# Shaping a nanobody against a bacterial ABC transporter domain-containing protein

The target is a bacterial ABC transporter domain-containing protein.

Target sequence: MLKIKEVHAGYGRLKILRGINLNVSQGTIVALLGGNGTGKSTLLKTISGLLPVMEGSIEFDKKVITDSKPHHIVRSGLVQVTQSKEAYPAMTVEENLMLGAFTRSDKAEIKYDLEGVYSFFPALKDRRNMLSGTLSGGEVQMLVTGRGLMAKPKMLMLDEPSAALAPKVVLQIFANIYKISQTGVTILVVEQNVRMALLLAQYAYIIRDGRIMIEGKSEELINDPAIKEFFLGGTVADTSKELNA

Starting nanobody, numbered sequentially along the chain: EVQLVESGGGLVQPGGSLRLSCAASGFKLMFLGLSWVRQAPGKGLEWIGRIALEEEKNYNPSLKSLVTISRDNSKNTLYLQMNSLRAEDTATYYCAKEGPISSPGAPGIEALDYWGQGTTVTVSS

Folding the sequences together gives this model.
């Protein structure tokens, strides 16, 4: 579905991505794991056409999208979920969701897809006429995810969907992502929460200093002593608990 | 490939106890709603109960004193504990998963999109 080959990118002379190779197979959840400043968000911007590629290529759905404009990339079916703070608080839940269909003119199918979003997120349906400014942080995350689904994506990219959320809410958000993937949507999830992301994804990439350091099947990585040792470069106990729990 | 495999069935005396297991592969139990359903010989399907995200549990009111549903996410396995078994509890027992587009708080057979082959329990003296 997505193929990233030897991608370099950054800001001016500052190179953030240093030869990234990453593949996302159709119908799977792939995790990109790393701490702040490792290049996770830079990679998402580069894929979305918001940041030029310095070197390498990006292919989506068997077509080269390297340096394509963002609206062309979205129309090809590759959608990045916006951060929760980008919901429009003075608009209703339903109004926010409908903005995700901005490229569409197929009214009957849009209505059908809206009901699909409400099936993934029943709390949003209950609040469909409420202003999004009244929602909890977890409900806003559901809203921006649902807005991404309204674009009818082949592939969805999520940038740290669990950030700043309570552990109970994190589990619900990940369950929603899992359910979305079970309908055939391909997912790239960018996360710092290593354990939860490995439980969610089938395959994972670990990024450090703009490079992929480790990759593999999540079931192999979650119990791999080498993964524990790689993350121990910062703090031993915290990394160990995340991988073992 | 999605699989649900029930085990632990067999012959048990009236008043006895039995624990059924359902091993899942090809999907993650921890993110989905899961149910037990049974079918007595010559009868229709009877929903036993479910377990959902965050350990929310719902039981068929007529069975709730006899059964307990649990799961072990590390083993990707669902359990049904049955106590004080009676001859009328003789049935084939199935585990099943809820579909990804089912409404929360809508327990029942219609929400279930994939079923195991079942395991048979016979309660007889």
């Amino acid at each position: 579905m997505l193929k990233i080959k030897e991608v370099h990118a950054g800001y001016g002379r500052l190179k953030i991505l240093r030869g990234i190779n990453l593949n996302v197979s159709q119908g799977t959840i792939v995790a990109l794991l790393g701490g702040n400043g490792t290049g996770k968000s830079t990679l998402l911007k580069t894929i979305s056409g918001l940041l030029p590629v310095m070197e390498g290529s990006i292919e989506f759905d068997k077509k080269v999208i390297t340096d394509s404009k963002p609206h062309h990339i979205v129309r090809s079916g590759l959608v990045q979920v916006t951060q929760s703070k980008e919901a429009y608080p003075a608009m209703t839940v339903e109004e926010n969701l409908m903005l995700g269909a901005f490229t569409r003119s197929d009214k009957a199918e849009i209505k059908y897809d809206l009901e699909g979003v409400y099936s993934f997120f029943p709390a949003l349906k209950d609040r469909r006429n409420m202003l999004s400014g009244t929602l909890s942080g977890g409900e806003v995350q559901m809203l921006v995810t649902g807005r991404g689904l309204m674009a009818k994506p082949k592939m969805l990219m999520l940038d740290e969907p669990s950030a700043a959320l309570a552990p109970k809410v994190v589990l619900q958000i990940f369950a929603n992502i899992y359910k979305i993937s079970q309908t055939g949507v391909t997912i790239l999830v960018v996360e710092q929460n290593v354990r939860m992301a490995l439980l969610l994804a089938q395959y994972a990439y670990i990024i450090r200093d703009g490079r992929i350091m480790i990759e593999g099947k999540s079931e192999e990585l979650i119990n791999d002593p080498a993964i524990k040792e790689f993350f121990l470069g910062g703090t031993v106990a915290d990394t160990s608990k995340e991988l073992n729990a | 490939e999605v699989q649900l495999v029930e085990s632990g069935g067999g012959l048990v005396q009236p008043g006895g106890s039995l624990r059924l297991s359902c091993a899942a592969s090809g999907f993650k139990l921890m993110f989905l709603g899961l149910s037990w359903v049974r079918q007595a010989p010559g009868k229709g399907l009877e929903w036993i109960g479910r377990i959902a995200l965050e350990e929310e549990k719902n039981y068929n009111p007529s069975l709730k004193s006899l059964v307990t549903i649990s799961r072990d996410n590390s083993k990707n396995t669902l359990y049904l504990q049955m106590n004080s078994l009676r001859a009328e509890d003789t049935a084939t027992y199935y585990c099943a998963k809820e579909g990804p587009i089912s409404s929360p708080g809508a327990p029942g057979i219609e929400a279930l999109d994939y079923w195991g082959q079942g395991t048979t329990v016979t309660v007889s003296s």

Every structure and outcome here is a computed prediction, and no binding has been measured.

## Step 1

The binder takes valine in place of Phe31, phenylalanine in place of Leu32, glutamine in place of Leu53 and leucine in place of Glu54. It ranks far worse than the starting design, our first baseline.

In the baseline, Phe31 of CDR1 rests against target Leu171, Phe174, Ala175, Tyr178, Leu199 and Leu200. Valine probably cannot fill this hydrophobic patch, although the variant has no reliable placement to inspect.

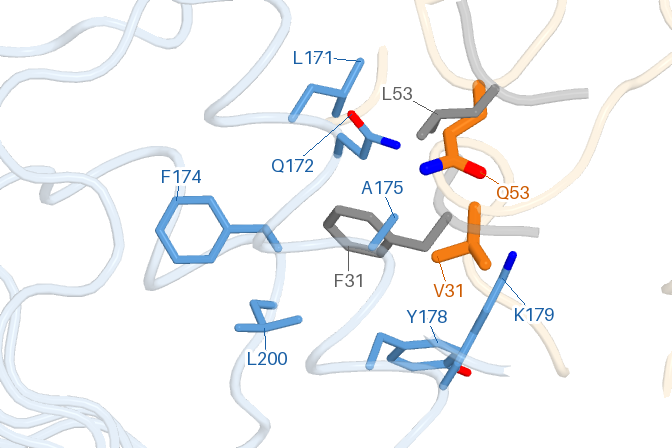
Valine in place of Phe31 and glutamine in place of Leu53 (old side chains gray, new orange), with target residues including Leu171, Phe174 and Tyr178 in blue. Only one of the repeated predictions is pictured each time, with dashes for its possible hydrogen bonds; some don't hold up in repeat predictions, and the text doesn't count them.

## Step 2

With phenylalanine in place of both Met30 and Leu32, valine in place of Ser103 and asparagine in place of Ala111, the design ranks lower.

Baseline Met30 touches target Leu199, and Leu32 touches target Tyr178. The variant's position is uncertain, so contacts cannot explain the loss.

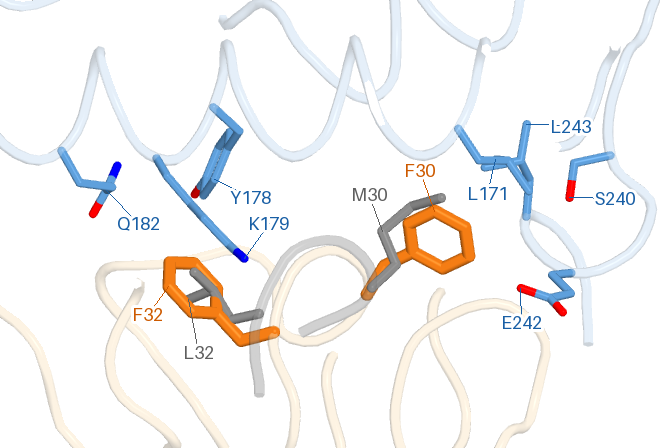
Phenylalanine in place of Met30 and Leu32, with target residues including Leu171, Tyr178 and Lys179.

## Step 3

Phenylalanine in place of both Met30 and Glu54, isoleucine in place of Leu53 and tyrosine in place of Ile101 leave the ranking about level. The baseline stays.

Phe30 trades target Leu199 for Leu171, Glu242 and Leu243, Phe54 adds target Gln172, and Tyr101 adds target Gly116. However, Ile53 only grazes the target, Phe31 loses target Leu171 and Pro100 loses target Lys179. The gains and losses may cancel.

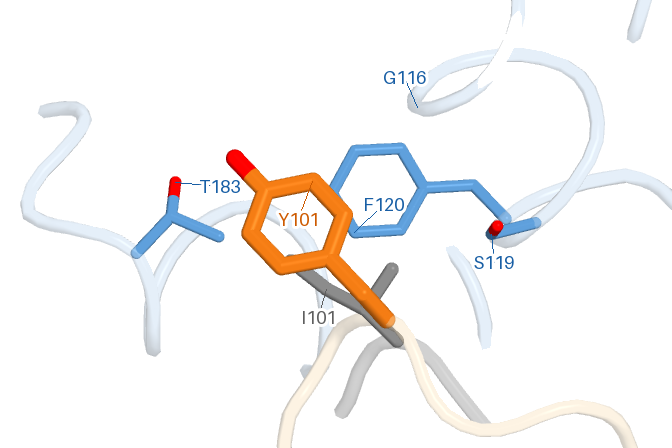
Tyrosine in place of Ile101, with target Gly116, Ser119, Phe120 and Thr183.

## Step 4

Next come arginine in place of both Lys28 and Glu54, and valine in place of Ile101. This design underperforms in silico.

Arg28 and Arg54 gain hydrogen bonds to the target backbone at Leu199 and Lys168, respectively. But where Ile101 lies against target Ser119, Phe120 and Thr183, valine merely brushes Ser119. Arg54 also puts a positive charge beside target Lys168, a plausible cost.

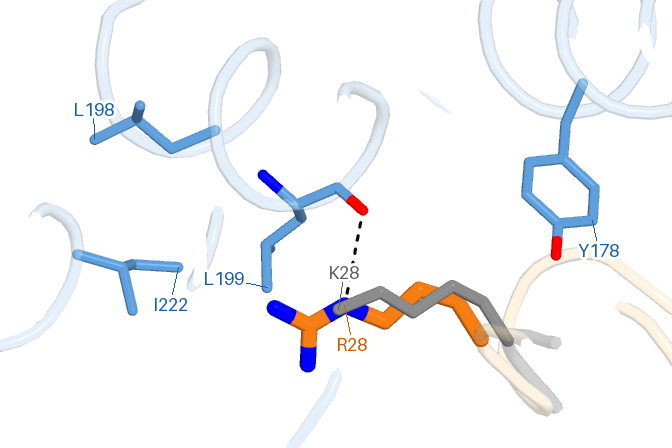
Arginine in place of Lys28, with target Tyr178, Leu198, Leu199 and Ile222.

## Step 5

A design with phenylalanine in place of Lys28, tryptophan in place of Leu32, glutamine in place of Glu54 and tyrosine in place of Pro100 ranks far lower.

Baseline Lys28 and Leu32 both touch target Tyr178, and Pro100 meets target Lys179, Gln182 and Thr183. The added rings may crowd this helix, though no dependable complex emerges to confirm it.

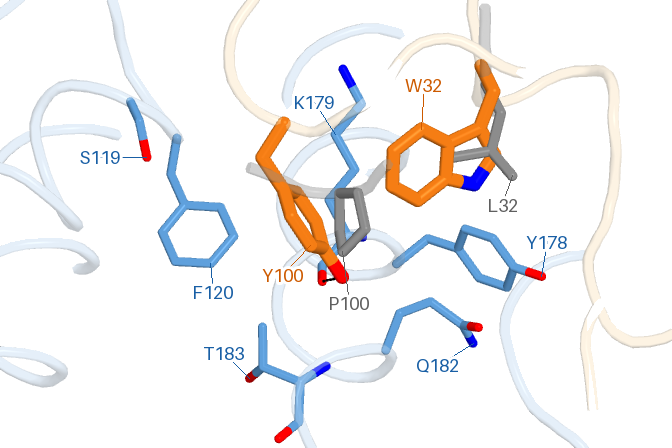
Tyrosine in place of Pro100 and tryptophan in place of Leu32, with target residues including Tyr178, Lys179 and Gln182.

## Step 6

Threonine in place of Phe31, phenylalanine in place of Leu53 and valine in place of Glu54 rank far worse together.

The binder cannot be placed reliably. Losing the ring at 31 is again a suspect, as is disturbing Leu53's fit against target Leu171, Gln172 and Ala175.

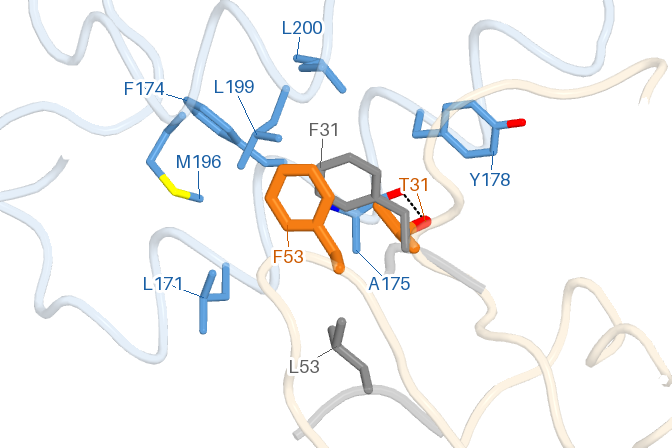
Threonine in place of Phe31 and phenylalanine in place of Leu53, with target residues including Leu171, Phe174 and Ala175.

## Step 7

CDR3 receives aspartate in place of Glu98, leucine in place of Pro100 and threonine in place of Ile101. The design ranks better and becomes the baseline.

Asp98 makes no lasting contact, Leu100 keeps only target Gln182, and Thr101 skims target Ser119 and Phe120. Elsewhere, binder Lys28 gains target Leu199. The binder may sit differently, since the thinner CDR3 contacts do not explain the improvement.

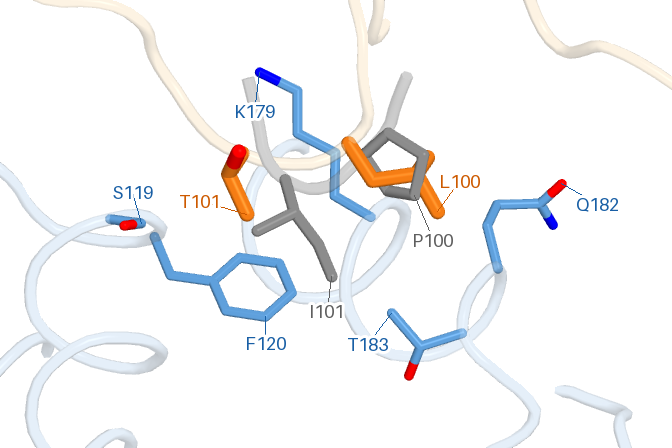
Leucine in place of Pro100 and threonine in place of Ile101, with target residues including Ser119, Phe120 and Gln182.

## Step 8

The mutations are isoleucine in place of both Leu29 and Leu53, phenylalanine in place of Leu32 and aspartate in place of Glu54. The result outperforms the baseline in silico and replaces it.

Whereas Glu54 simply lies against target Lys168 and Leu171, the shorter Asp54 forms a salt bridge with Lys168. Phe32 keeps target Tyr178 and reaches Lys179. Both changes plausibly help, though neither is tested alone. Ile53 exchanges target Ala175 for Leu171, which Phe31 releases, and Ile29 stays off the interface.

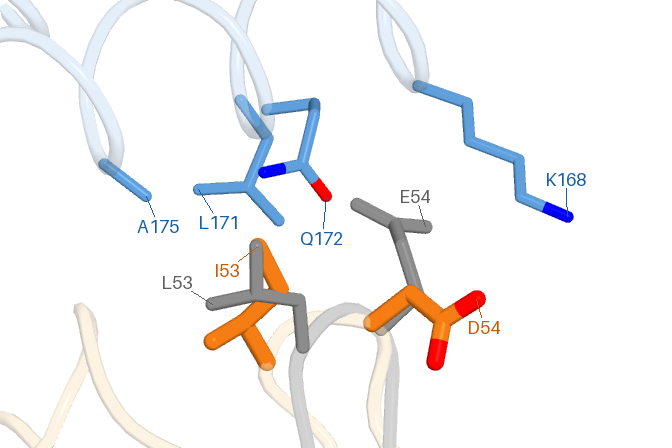
Isoleucine in place of Leu53 and aspartate in place of Glu54, with target Lys168, Leu171, Gln172 and Ala175.

## Step 9

With tryptophan in place of Lys28, isoleucine in place of Phe31, arginine in place of Leu100 and tyrosine in place of Ser102, the binder ranks far lower.

No trustworthy arrangement is predicted. The hydrophobic patch again loses the binder's Phe31 ring, and arginine may be repelled by target Lys179, which Leu100 touches in the current baseline.

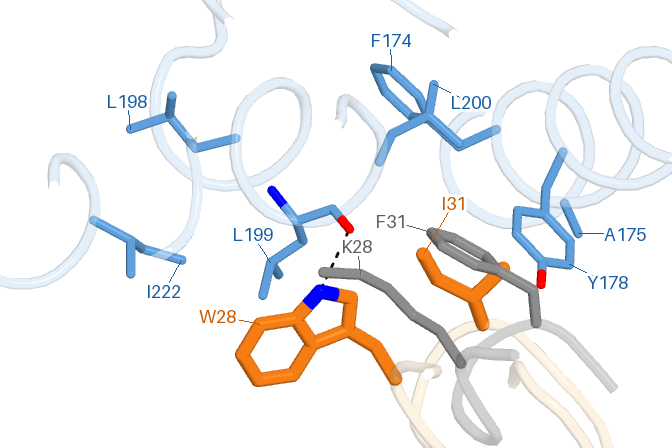
Isoleucine in place of Phe31 and tryptophan in place of Lys28, with target residues including Phe174, Tyr178 and Leu199.

## Step 10

Methionine in place of Leu34, glycine in place of Glu55, threonine in place of Lys57 and glutamate in place of Asp98 leave the rank essentially unchanged and are not kept.

None of these positions steadily touches the target before or after, which fits the result.

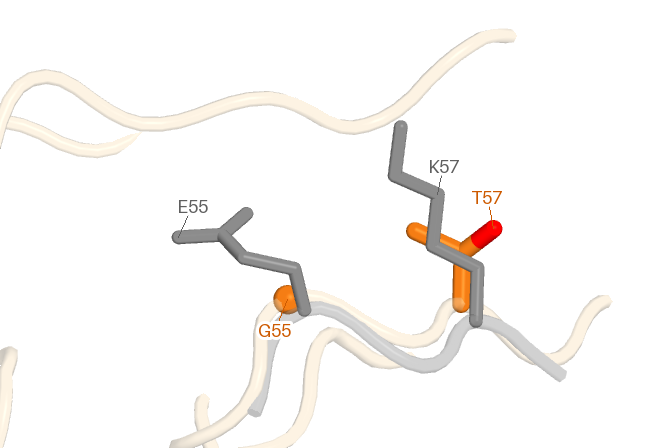
Glycine in place of Glu55 and threonine in place of Lys57, with no target residue near enough to draw.

## Step 11

Here the binder has valine in place of Met30, threonine in place of Ile53, alanine in place of Gly99 and aspartate in place of Ser102. It ranks much worse.

Shorter side chains may sacrifice Met30's contact with target Leu199 and Ile53's with target Leu171 and Gln172. The modelled complex is too uncertain to check this.

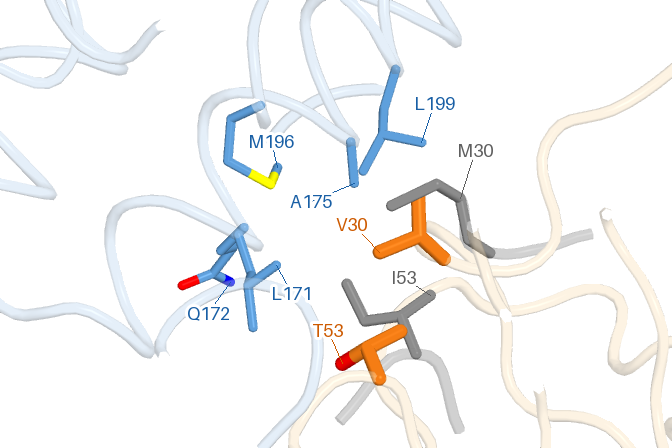
Valine in place of Met30 and threonine in place of Ile53, with target residues including Leu171, Gln172 and Leu199.

## Step 12

Given histidine in place of Phe32, lysine in place of Asp54, methionine in place of Thr101 and tyrosine in place of Ser102, the design heavily underperforms in silico.

Its placement is unresolved, but lysine cannot reproduce Asp54's salt bridge and would probably repel target Lys168. The more polar histidine may also suit target Tyr178 less well.

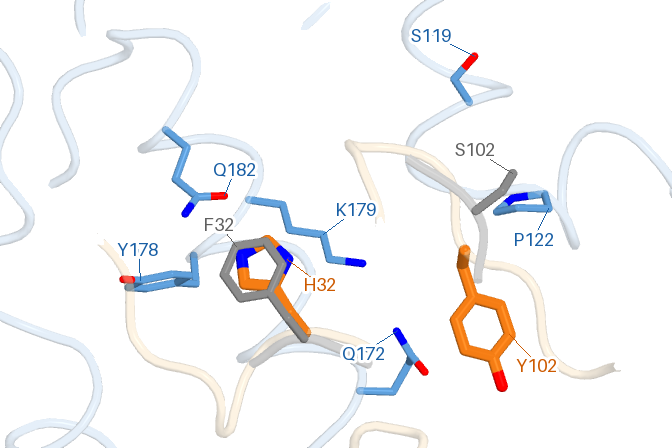
Histidine in place of Phe32 and tyrosine in place of Ser102, with target residues including Pro122, Tyr178 and Lys179.

## Step 13

Methionine in place of Ile29, leucine in place of Ile53, aspartate in place of Glu55 and glutamate in place of Asp98 give a near tie, so the baseline holds.

Only Leu53 contacts the target, adding Ala175 to Leu171 and Gln172. Either leucine or isoleucine seems acceptable here.

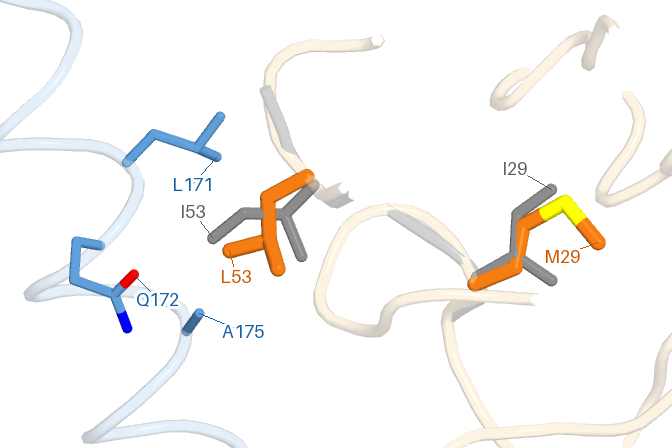
Leucine in place of Ile53 and methionine in place of Ile29, with target Leu171, Gln172 and Ala175.

## Step 14

With lysine in place of Gly26, aspartate in place of Glu55, threonine in place of Lys57 and proline in place of Ser103, the design ranks higher and becomes the baseline.

Lys26, like the glycine, only brushes target Gln182, and the others make no steady contact. However, binder Ser102 gains a backbone-to-backbone hydrogen bond with target Ser119. Proline restricts the backbone and may hold its neighbour in position, although its effect is not isolated.

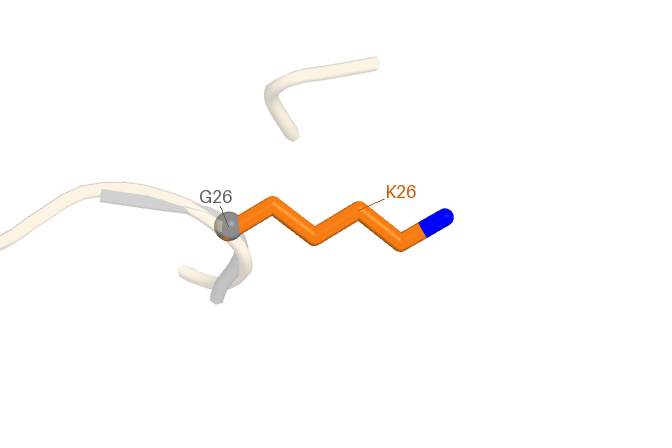
Lysine in place of Gly26, with no target residue near enough to draw.

## Step 15

Valine in place of Met30, asparagine in place of Asp54 and serine in place of Thr101 rank far worse as a set.

Val30 loses target Leu199, and neutral Asn54 loses the salt bridge to target Lys168. Both merely graze target Leu171. Ser101, lacking threonine's methyl group, keeps target Ser119 but loses Phe120, and binder Ser102's hydrogen bond disappears. Any of these losses could contribute.

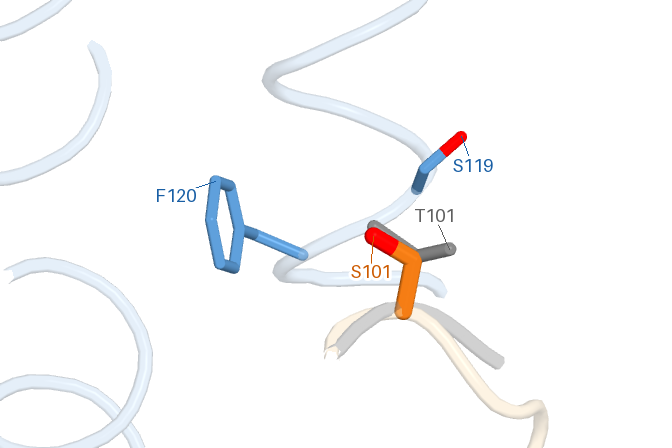
Serine in place of Thr101, with target Ser119 and Phe120.

## Step 16

The binder takes leucine in place of Phe32, glycine in place of Asp55 and aspartate in place of both Gly105 and Pro107. It ranks lower.

Leu32 retains target Tyr178 and Lys179, and the other mutated positions remain off the interface. Yet Asp54 loses its packing against target Lys168, and Ser102 its hydrogen bond to target Ser119, suggesting an indirect effect through loop shape.

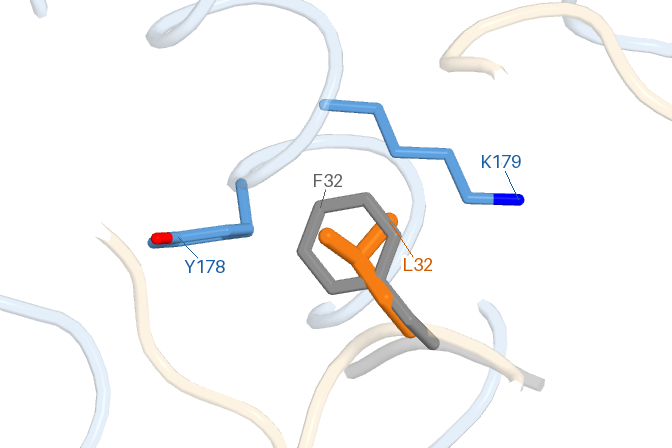
Leucine in place of Phe32, with target Tyr178 and Lys179.

## What the predictions favor

The best design carries the mutations of steps 7, 8 and 14. It ranks far better than the start, and its interface is predicted with moderate confidence.

Final sequence: EVQLVESGGGLVQPGGSLRLSCAASKFKIMFFGLSWVRQAPGKGLEWIGRIAIDDETNYNPSLKSLVTISRDNSKNTLYLQMNSLRAEDTATYYCAKDGLTSPPGAPGIEALDYWGQGTTVTVSS

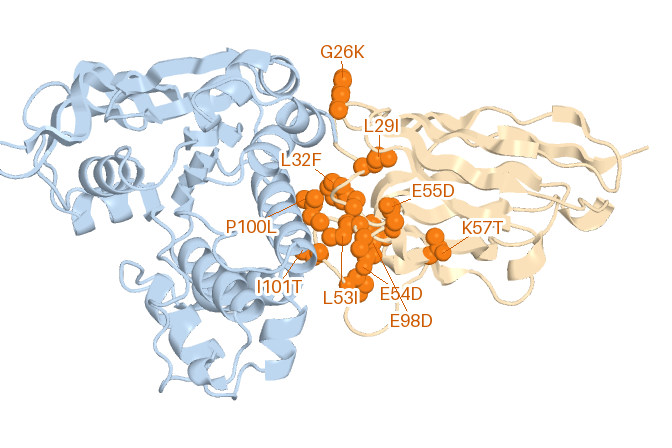
The final complex, with the target pale blue, the binder pale orange and side chains that differ from the start as orange spheres.

Because the mutations come in groups, each preference is an inference. In CDR1, the predictions favor phenylalanine at 31 against target Phe174, Ala175, Tyr178 and Leu200, flanked by methionine at 30 and a hydrophobic residue such as phenylalanine at 32. Binder Lys28 adds hydrogen bonds to target Tyr178 and Leu199.

In CDR2, they favor leucine or isoleucine at 53 against target Leu171, and aspartate at 54 opposite target Lys168. In CDR3, they favor leucine at 100 against target Lys179 and Gln182, threonine at 101 against target Ser119 and Phe120, and a loop that offers the backbone of Ser102 to target Ser119.

They disfavor smaller side chains at binder position 31, valine at 30, positive charge at 54, and loop changes that break Ser102's hydrogen bond.